# Nanobody mutations at the interface with an MmcQ/YjbR family protein

The target, an MmcQ/YjbR family DNA-binding protein from a Patescibacteria bacterium: MTLTSLIDYAMDRPGSSQDFPFDQETMVIRVGGKIFLLTNVTRWQDGEAHVNLKCDPARAIQLHEAFSSITPGYHMNKKHWNTVLVDEGELSDDEIFAMVDDSYRLVADSLTKKLKTELGMV

The starting nanobody: QVQLQESGGGLVQAGGSLRLSCAASGRTFTILIAGWFRQAPGTEREFVAAIRASDGSTYYADSVKGRFTISIDKAKNTVYLQMNSLKPEDTAVYYCAALIEEPDGLLEIYWGQGTQVTVSS

The two are predicted to dock like this:
């Protein structure tokens, strides 16, 4: 998994945009203005790639038990966010992309019906 | 909803110091990252400094590195910018910004209204 492939996958989700909110190393990807993916882009160059993704709390417990590469959210609310350790190689690209889809859906579901319609997210 | 309120701006002579404060208030929330930005007339807003609340990691624009210090009091939900060795080019409206996590795990960035800093030669 490369940073480029992660960004391309996430940005292909309807209504997605990317930015650096603090003009530094932290990249976020949003749907309808709400963040669903957060990563430190320089850690990908250093072989310490992490991605933070929103997760259902009950599902997060199952994932922590199944994978050592999925930990409670780094610097975030541990109930709602997971940190995925990409460079450990335990998770396939498809497994990580499924987690991106889940995060996207959870955040997208918080948007108003009007906004979802405007962004083509039905 | 969270509100950010800056204070501590004013007029200061070159070489002087000011301390800006940014108080976050509202319903239940957690500050994840906080920062300061500034904008002078006729320019785009520029990054000044940021701090990660969980471990205290700090980041600075090159133009202020070594002169400005960002800090956070998590118990008070207040972010500070200590500005030393001020220069006329530091004259700007300073804005506080924070990445906030709300109880449902949604993330939002909030901005303050700004506080004027004027550095006279």
């Amino acid at each position: 998994m490369t940073l480029t492939s992660l960004i391309d996958y996430a940005m292909d989700r309807p209504g997605s945009s990317q930015d650096f909110p603090f003009d530094q190393e932290t990249m976020v990807i949003r749907v309808g203005g709400k963040i669903f993916l957060l990563t430190n882009v320089t850690r990908w160059q250093d072989g310490e790639a992490h991605v933070n993704l929103k997760c259902d709390p009950a599902r997060a417990i199952q994932l922590h038990e199944a994978f050592s590469s999925i930990t409670p959210g780094y610097h975030m609310n541990k109930k709602h966010w997971n940190t995925v350790l990409v460079d450990e190689g335990e998770l396939s690209d498809d497994e990580i992309f499924a987690m991106v889809d889940d995060s996207y859906r959870l955040v997208a579901d918080s948007l108003t019906k009007k906004l979802k319609t405007e962004l083509g997210m039905v | 909803q969270v509100q950010l309120q800056e204070s501590g701006g004013g007029l200061v002579q070159a070489g002087g110091s000011l301390r800006l404060s940014c108080a976050a208030s509202g319903r239940t929330f957690t500050i994840l990252i906080a920062g300061w930005f500034r904008q002078a007339p006729g320019t785009e807003r520029e990054f000044v400094a940021a701090i990660r609340a969980s471990d205290g990691s700090t980041y600075y624009a090159d133009s202020v590195k070594g002169r400005f210090t960002i800090s956070i009091d998590k118990a008070k939900n207040t972010v500070y910018l200590q500005m030393n060795s001020l220069k006329p080019e530091d004259t700007a409206v300073y804005y506080c910004a924070a990445l906030i996590e709300e109880p449902d795990g949604l993330l939002e960035i909030y901005w303050g209204q700004g506080t004027q800093v004027t550095v006279s030669s």

The nanobody's CDR3 lay across target Lys34, Ile35, Lys54 and Trp81 and reached a helix at Val107 and Ser110. Two target loops completed the site, one carrying Phe22 and the other His75, Met76 and Asn77. Numbering is sequential along each chain and follows no antibody scheme.

All structures were computed, and each mutation's effect was inferred from the predicted interface rather than measured. Every trial was built on and compared with the best design so far, called the reference.

## Trial 1: Leu32 to Lys

Leu32 in CDR1 rested against target Met76. Lysine here was disfavored by the calculation. No reliable pose emerged, but a charged group was probably a poor partner for methionine.

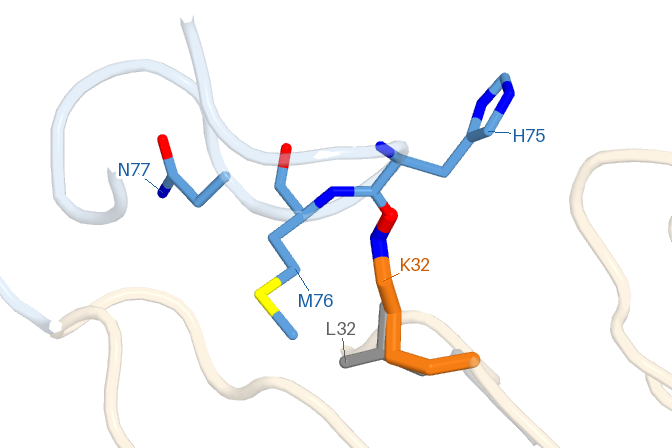
Leu32 to Lys, with the old side chain in gray, the new one in orange, and target His75, Met76 and Asn77 in blue. These views use one predicted model apiece and draw its polar contacts as dashes; the text counts only contacts that most of the models share.

## Trial 2: Leu107 to Ser

Leu107 in CDR3 sat among target Ile35, Met76 and Trp81. The serine variant was predicted to bind more weakly and could not be placed with confidence. A small polar side chain presumably left this hydrophobic patch uncovered.

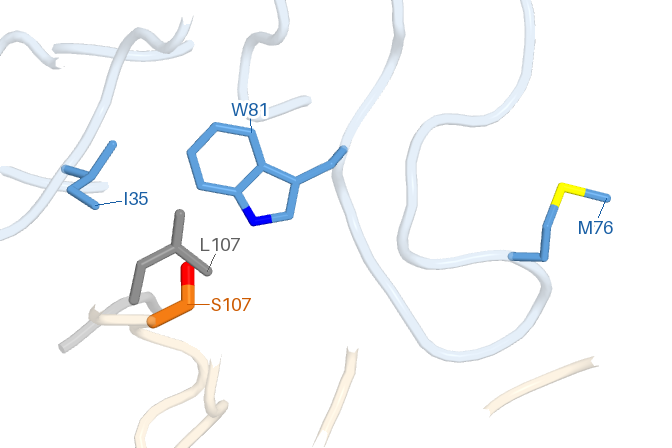
Leu107 to Ser, with target Ile35, Met76 and Trp81.

## Trial 3: Asp104 to Asn

Asp104 in CDR3 made a backbone hydrogen bond to target Lys54. Asparagine left predicted binding about the same and was not kept. The bond survived, and binder Glu101 gained contact with target Met76. The backbone seemed to matter more here than the charge.

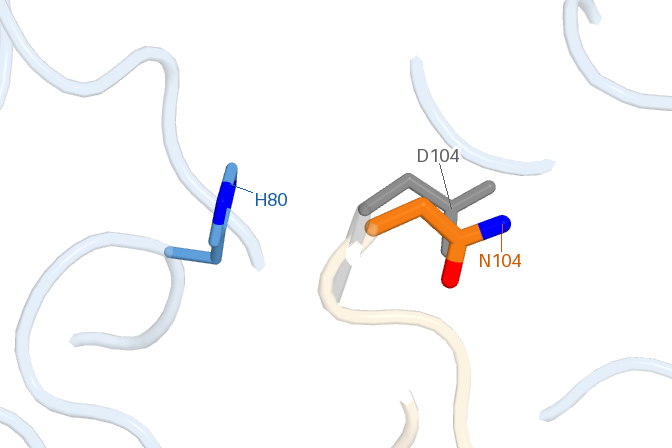
Asp104 to Asn, beside target His80.

## Trial 4: Glu101 to Thr

Glu101 in CDR3 lay against target Asn77 and hydrogen-bonded to its backbone. The calculation was largely indifferent to threonine, so the reference stood. The shorter side chain only grazed Asn77. Other contacts came and went, including new packing of binder Ala97 against target Phe22, and these changes may have balanced out.

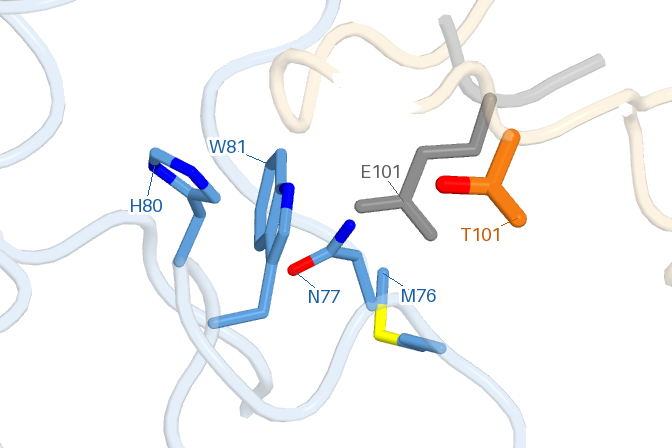
Glu101 to Thr, with target Met76, Asn77, His80 and Trp81.

## Trial 5: Gly35 to Glu and Leu99 to Thr

Gly35 in CDR1 just reached target Phe22, while Leu99 in CDR3 packed against that ring. Weaker binding was predicted for the pair, and no dependable pose was found. Both mutations added polarity near an aromatic side chain, and either could have been responsible.

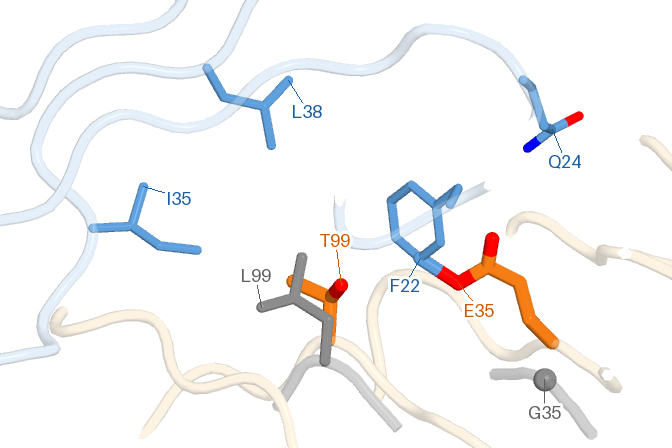
Gly35 to Glu and Leu99 to Thr, with target Phe22, Gln24, Ile35 and Leu38.

## Trial 6: Ser54 to Thr and Leu99 to Glu

Ser54 in CDR2 touched and hydrogen-bonded to target His75, and binder Leu99 contacted target Phe22. The calculation disfavored this combination and left its placement uncertain. Burying a carboxylate near Phe22 was a plausible cost, although the threonine's effect was not separated out.

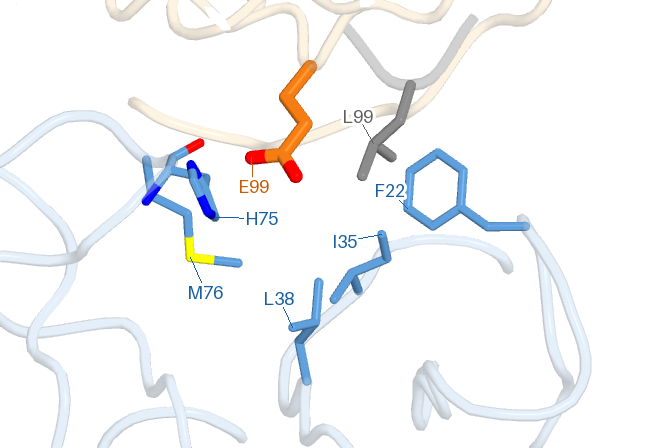
Leu99 to Glu, with target Phe22, Ile35, Leu38, His75 and Met76.

## Trial 7: Gly35 to Ser

Binder Gly35 had only marginal contact with target Phe22. Serine made little difference to predicted binding and was not adopted. It found no consistent partner on the target, although binder Glu101 gained a hydrogen bond to target Asn77. A small neutral side chain appeared to be tolerated.

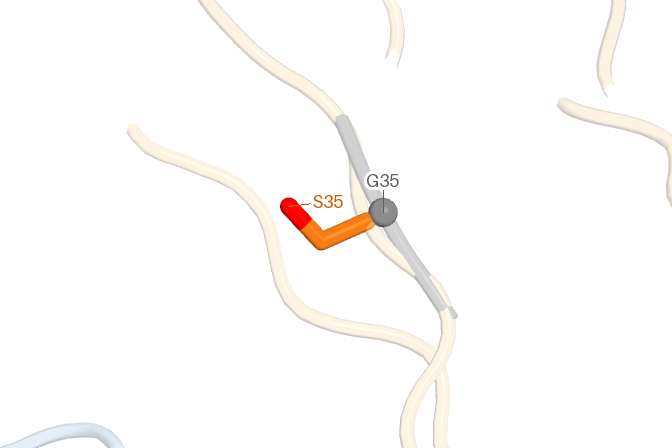
Gly35 to Ser, with the old binder laid onto the new pose and no target residue near enough to draw.

## Trial 8: Leu106 to Met and Ile109 to Ser

In CDR3, Leu106 leaned on target Val107 and Ser110, and Ile109 on target Pro21. The variant was predicted to bind about as well as the reference, which was retained.

Met106 contacted target Lys54 and Ser110, and Ser109 hydrogen-bonded to target Arg30. Among other shifts, binder Leu107 lost contact with target Met76. New polar interactions may have offset the lost packing.

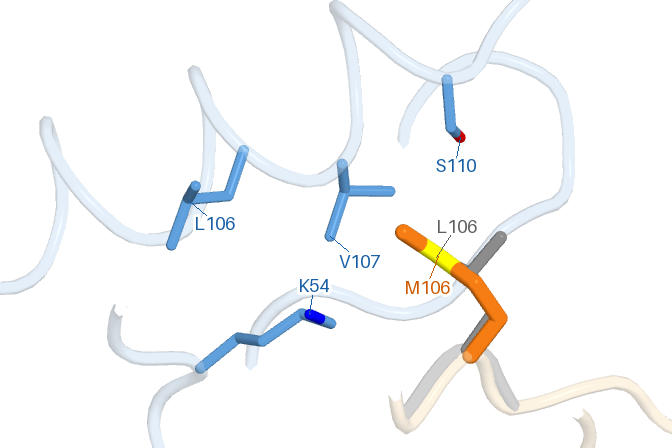
Binder Leu106 to Met, with the target's Lys54, Leu106, Val107 and Ser110.

## Trial 9: Gly105 to Thr

The backbone of Gly105 in CDR3 hydrogen-bonded to target Trp81. With threonine, the nanobody was predicted to bind more weakly. There was no trustworthy pose to inspect, but the loop may have needed glycine's small size or its unusual range of backbone angles.

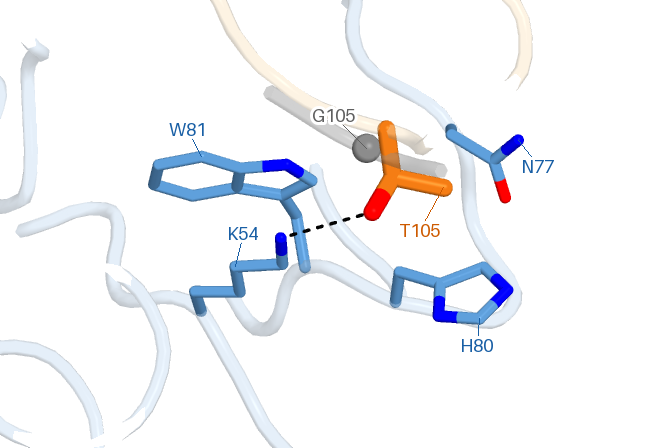
Gly105 to Thr, with target Lys54, Asn77, His80 and Trp81.

## Trial 10: Leu99 to Met and Leu107 to Ile

Binder Leu99 touched target Phe22, and binder Leu107 covered target Ile35, Met76 and Trp81. The pair was strongly favored by the calculation and became the reference.

Met99 reached target Pro21, Ile35 and Leu38 as well as Phe22. Ile107 kept Ile35 and Trp81 but gave up Met76, and binder Ala97 closed against Phe22. The longer, flexible methionine probably filled the hydrophobic surface more fully, while beta-branched isoleucine may have suited an extended backbone beside the target's strand. Neither mutation was tried alone, so the gain belonged to the pair.

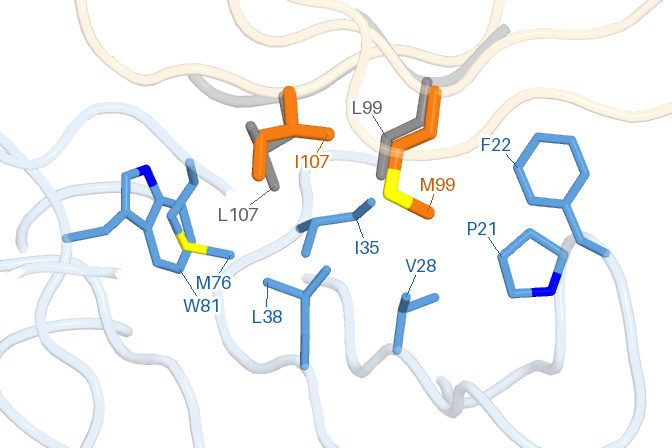
Leu99 to Met and Leu107 to Ile, with target Pro21, Phe22, Ile35, Leu38, Met76 and Trp81.

## Trial 11: Ile109 to Thr

Ile109 in CDR3 rested on target Pro21. Tighter binding was predicted with threonine, and the mutation was carried forward.

Thr109 hydrogen-bonded to target Arg30, and a bond formed between the backbones of binder Ile107 and target Ile35. These apparently outweighed losses that included the salt bridge from binder Glu108 to target Lys34. Serine had also reached Arg30 in trial 8 without a net gain, perhaps because it lacked threonine's branched shape or because Met106 masked a benefit.

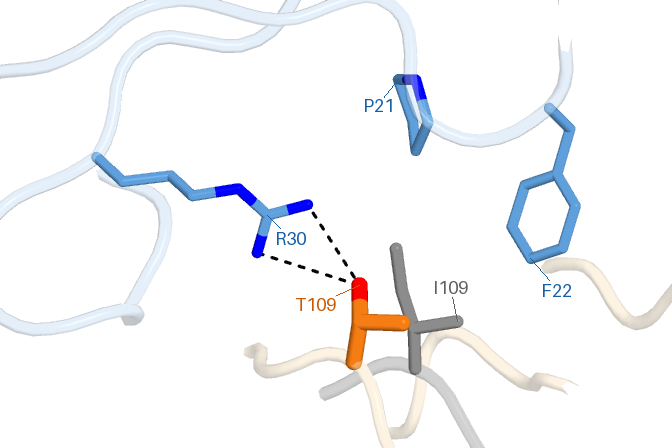
Ile109 to Thr, with target Pro21, Phe22 and Arg30.

## Trial 12: Leu32 to Ser and Ile33 to Met

These CDR1 neighbors contacted different target loops, Leu32 at Met76 and Ile33 at Phe22. Predicted binding hardly moved, and the reference stayed. Ser32 only brushed target His75, while Met33 maintained the Phe22 contact. This trial alone could not distinguish two neutral mutations from two that cancelled.

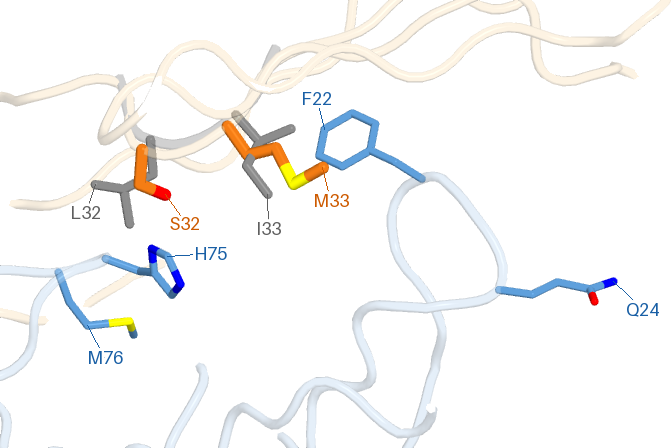
Leu32 to Ser and Ile33 to Met, with target Phe22, Gln24, His75 and Met76.

## Trial 13: Gly105 to Ser

Binder Gly105 still made its backbone hydrogen bond to target Trp81. The calculation strongly disfavored serine.

Ser105 kept that bond, touched target Asn77 and His80, and hydrogen-bonded to Asn77. However, binder Pro103 lost its backbone bond to Asn77, and binder Leu32 and Glu101 came away from target Met76. Together with the threonine result, this suggested that a side chain here disturbed the seating of the loop, even when it made contacts of its own.

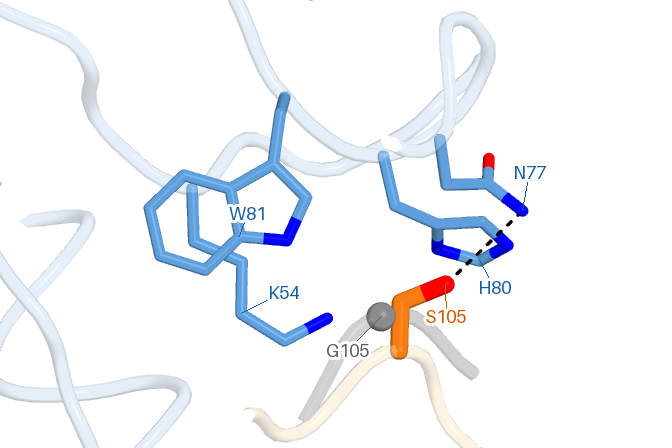
Gly105 to Ser, with target Lys54, Asn77, His80 and Trp81.

## Trial 14: Asp55 to Trp and Glu108 to Arg

Asp55 in CDR2 lightly touched target His75, and Glu108 in CDR3 skimmed target Arg30 and Gly32 through Lys34. This variant was predicted to bind far more weakly.

The pose shifted, with Trp55 against target Tyr74 and His75 and Arg108 against Lys34. Binder Arg52 lost its packing with His75, and Ser54 its hydrogen bond. The bulky indole may have displaced them, or the arginine may have been repelled by Lys34 and Arg30, or both.

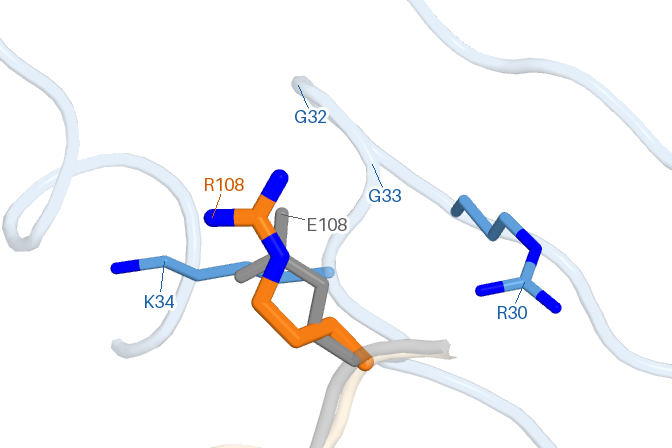
Glu108 to Arg, with target Arg30, Gly32, Gly33 and Lys34.

## Trial 15: Ile33 to Met

Ile33 in CDR1 lay against target Phe22. On its own, methionine was favored by the calculation, and it joined the reference.

Met33 kept the same partner, and binder Leu106 lost a contact with target Lys34, so the contacts did not explain the gain. The comparison with trial 12 implied that Leu32 to Ser had cancelled this benefit.

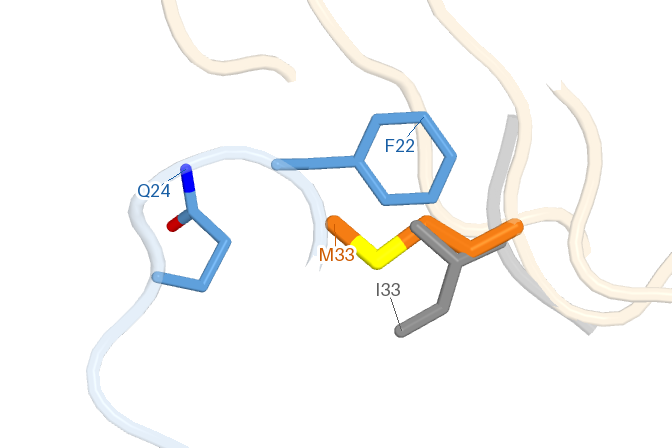
Ile33 to Met, with target Phe22 and Gln24.

## Trial 16: Leu106 to Asn and Thr109 to Ile

Binder Leu106 nestled among target Lys54, Val107 and Ser110, while binder Thr109 hydrogen-bonded to target Arg30. Much weaker binding was predicted, and the pair was dropped.

Asn106 touched target Lys34 and hydrogen-bonded to Lys54 and Ser110, but left Val107. Ile109 packed against target Pro21, Arg30 and Ile35 without a hydrogen bond. Reversing trial 11 probably accounted for some of the loss, and stripping water from an amide at position 106 may have added to it.

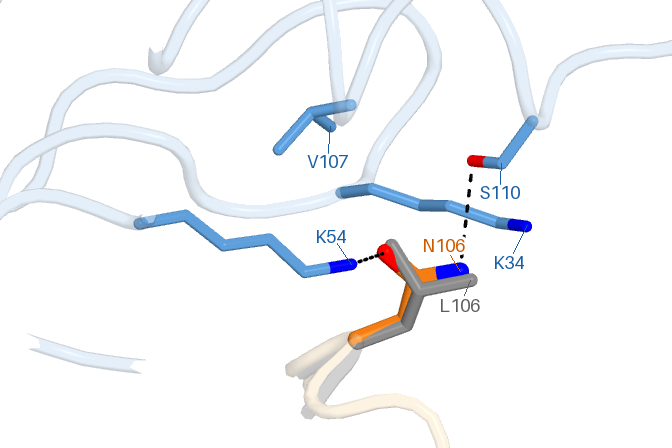
Leu106 to Asn, with target Lys34, Lys54, Val107 and Ser110.

## The final design

The best design came from trial 15: QVQLQESGGGLVQAGGSLRLSCAASGRTFTILMAGWFRQAPGTEREFVAAIRASDGSTYYADSVKGRFTISIDKAKNTVYLQMNSLKPEDTAVYYCAAMIEEPDGLIETYWGQGTQVTVSS

It carried Ile33 to Met, Leu99 to Met, Leu107 to Ile and Ile109 to Thr. Its interface was modelled with confidence, and it was predicted to bind far more tightly than the starting nanobody.

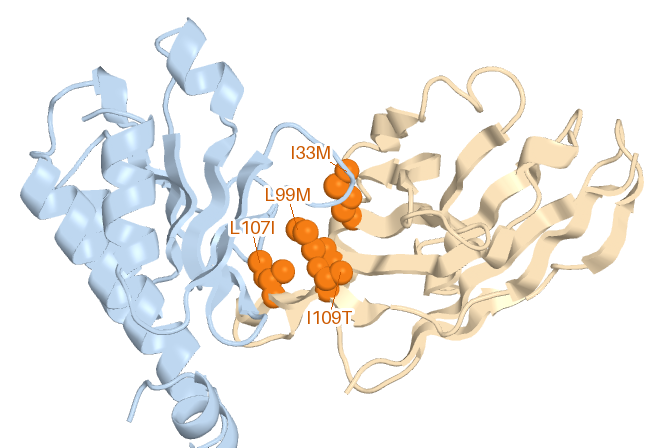
The final complex, with the target in pale blue, the binder in pale orange and the mutated side chains as orange spheres.

## What this target wants from a binder

The predictions favored hydrophobic cover for target Pro21, Phe22, Ile35 and Trp81. Binder Met33, Phe37, Phe47, Ala50 and Ala97 surrounded Phe22, while Met99 and Ile107, favored as a pair, covered the rest. Leucine remained the best-supported choice at binder position 32, against target Met76, and at 106, against the helix.

The favored polar contacts were binder Thr109 to target Arg30 and the CDR3 backbone bonds to target Ile35, Lys54, Asn77, His80 and Trp81, with glycine at binder position 105. Conservative changes at binder positions 35 and 104, and threonine at 101, were tolerated.

The calculation argued against adding a side chain at binder position 105, and against lysine at 32 or serine at 107. Evidence from paired mutations, and therefore less certain, also weighed against polar residues at 99 or 106, glutamate at 35, tryptophan at 55 and arginine at 108.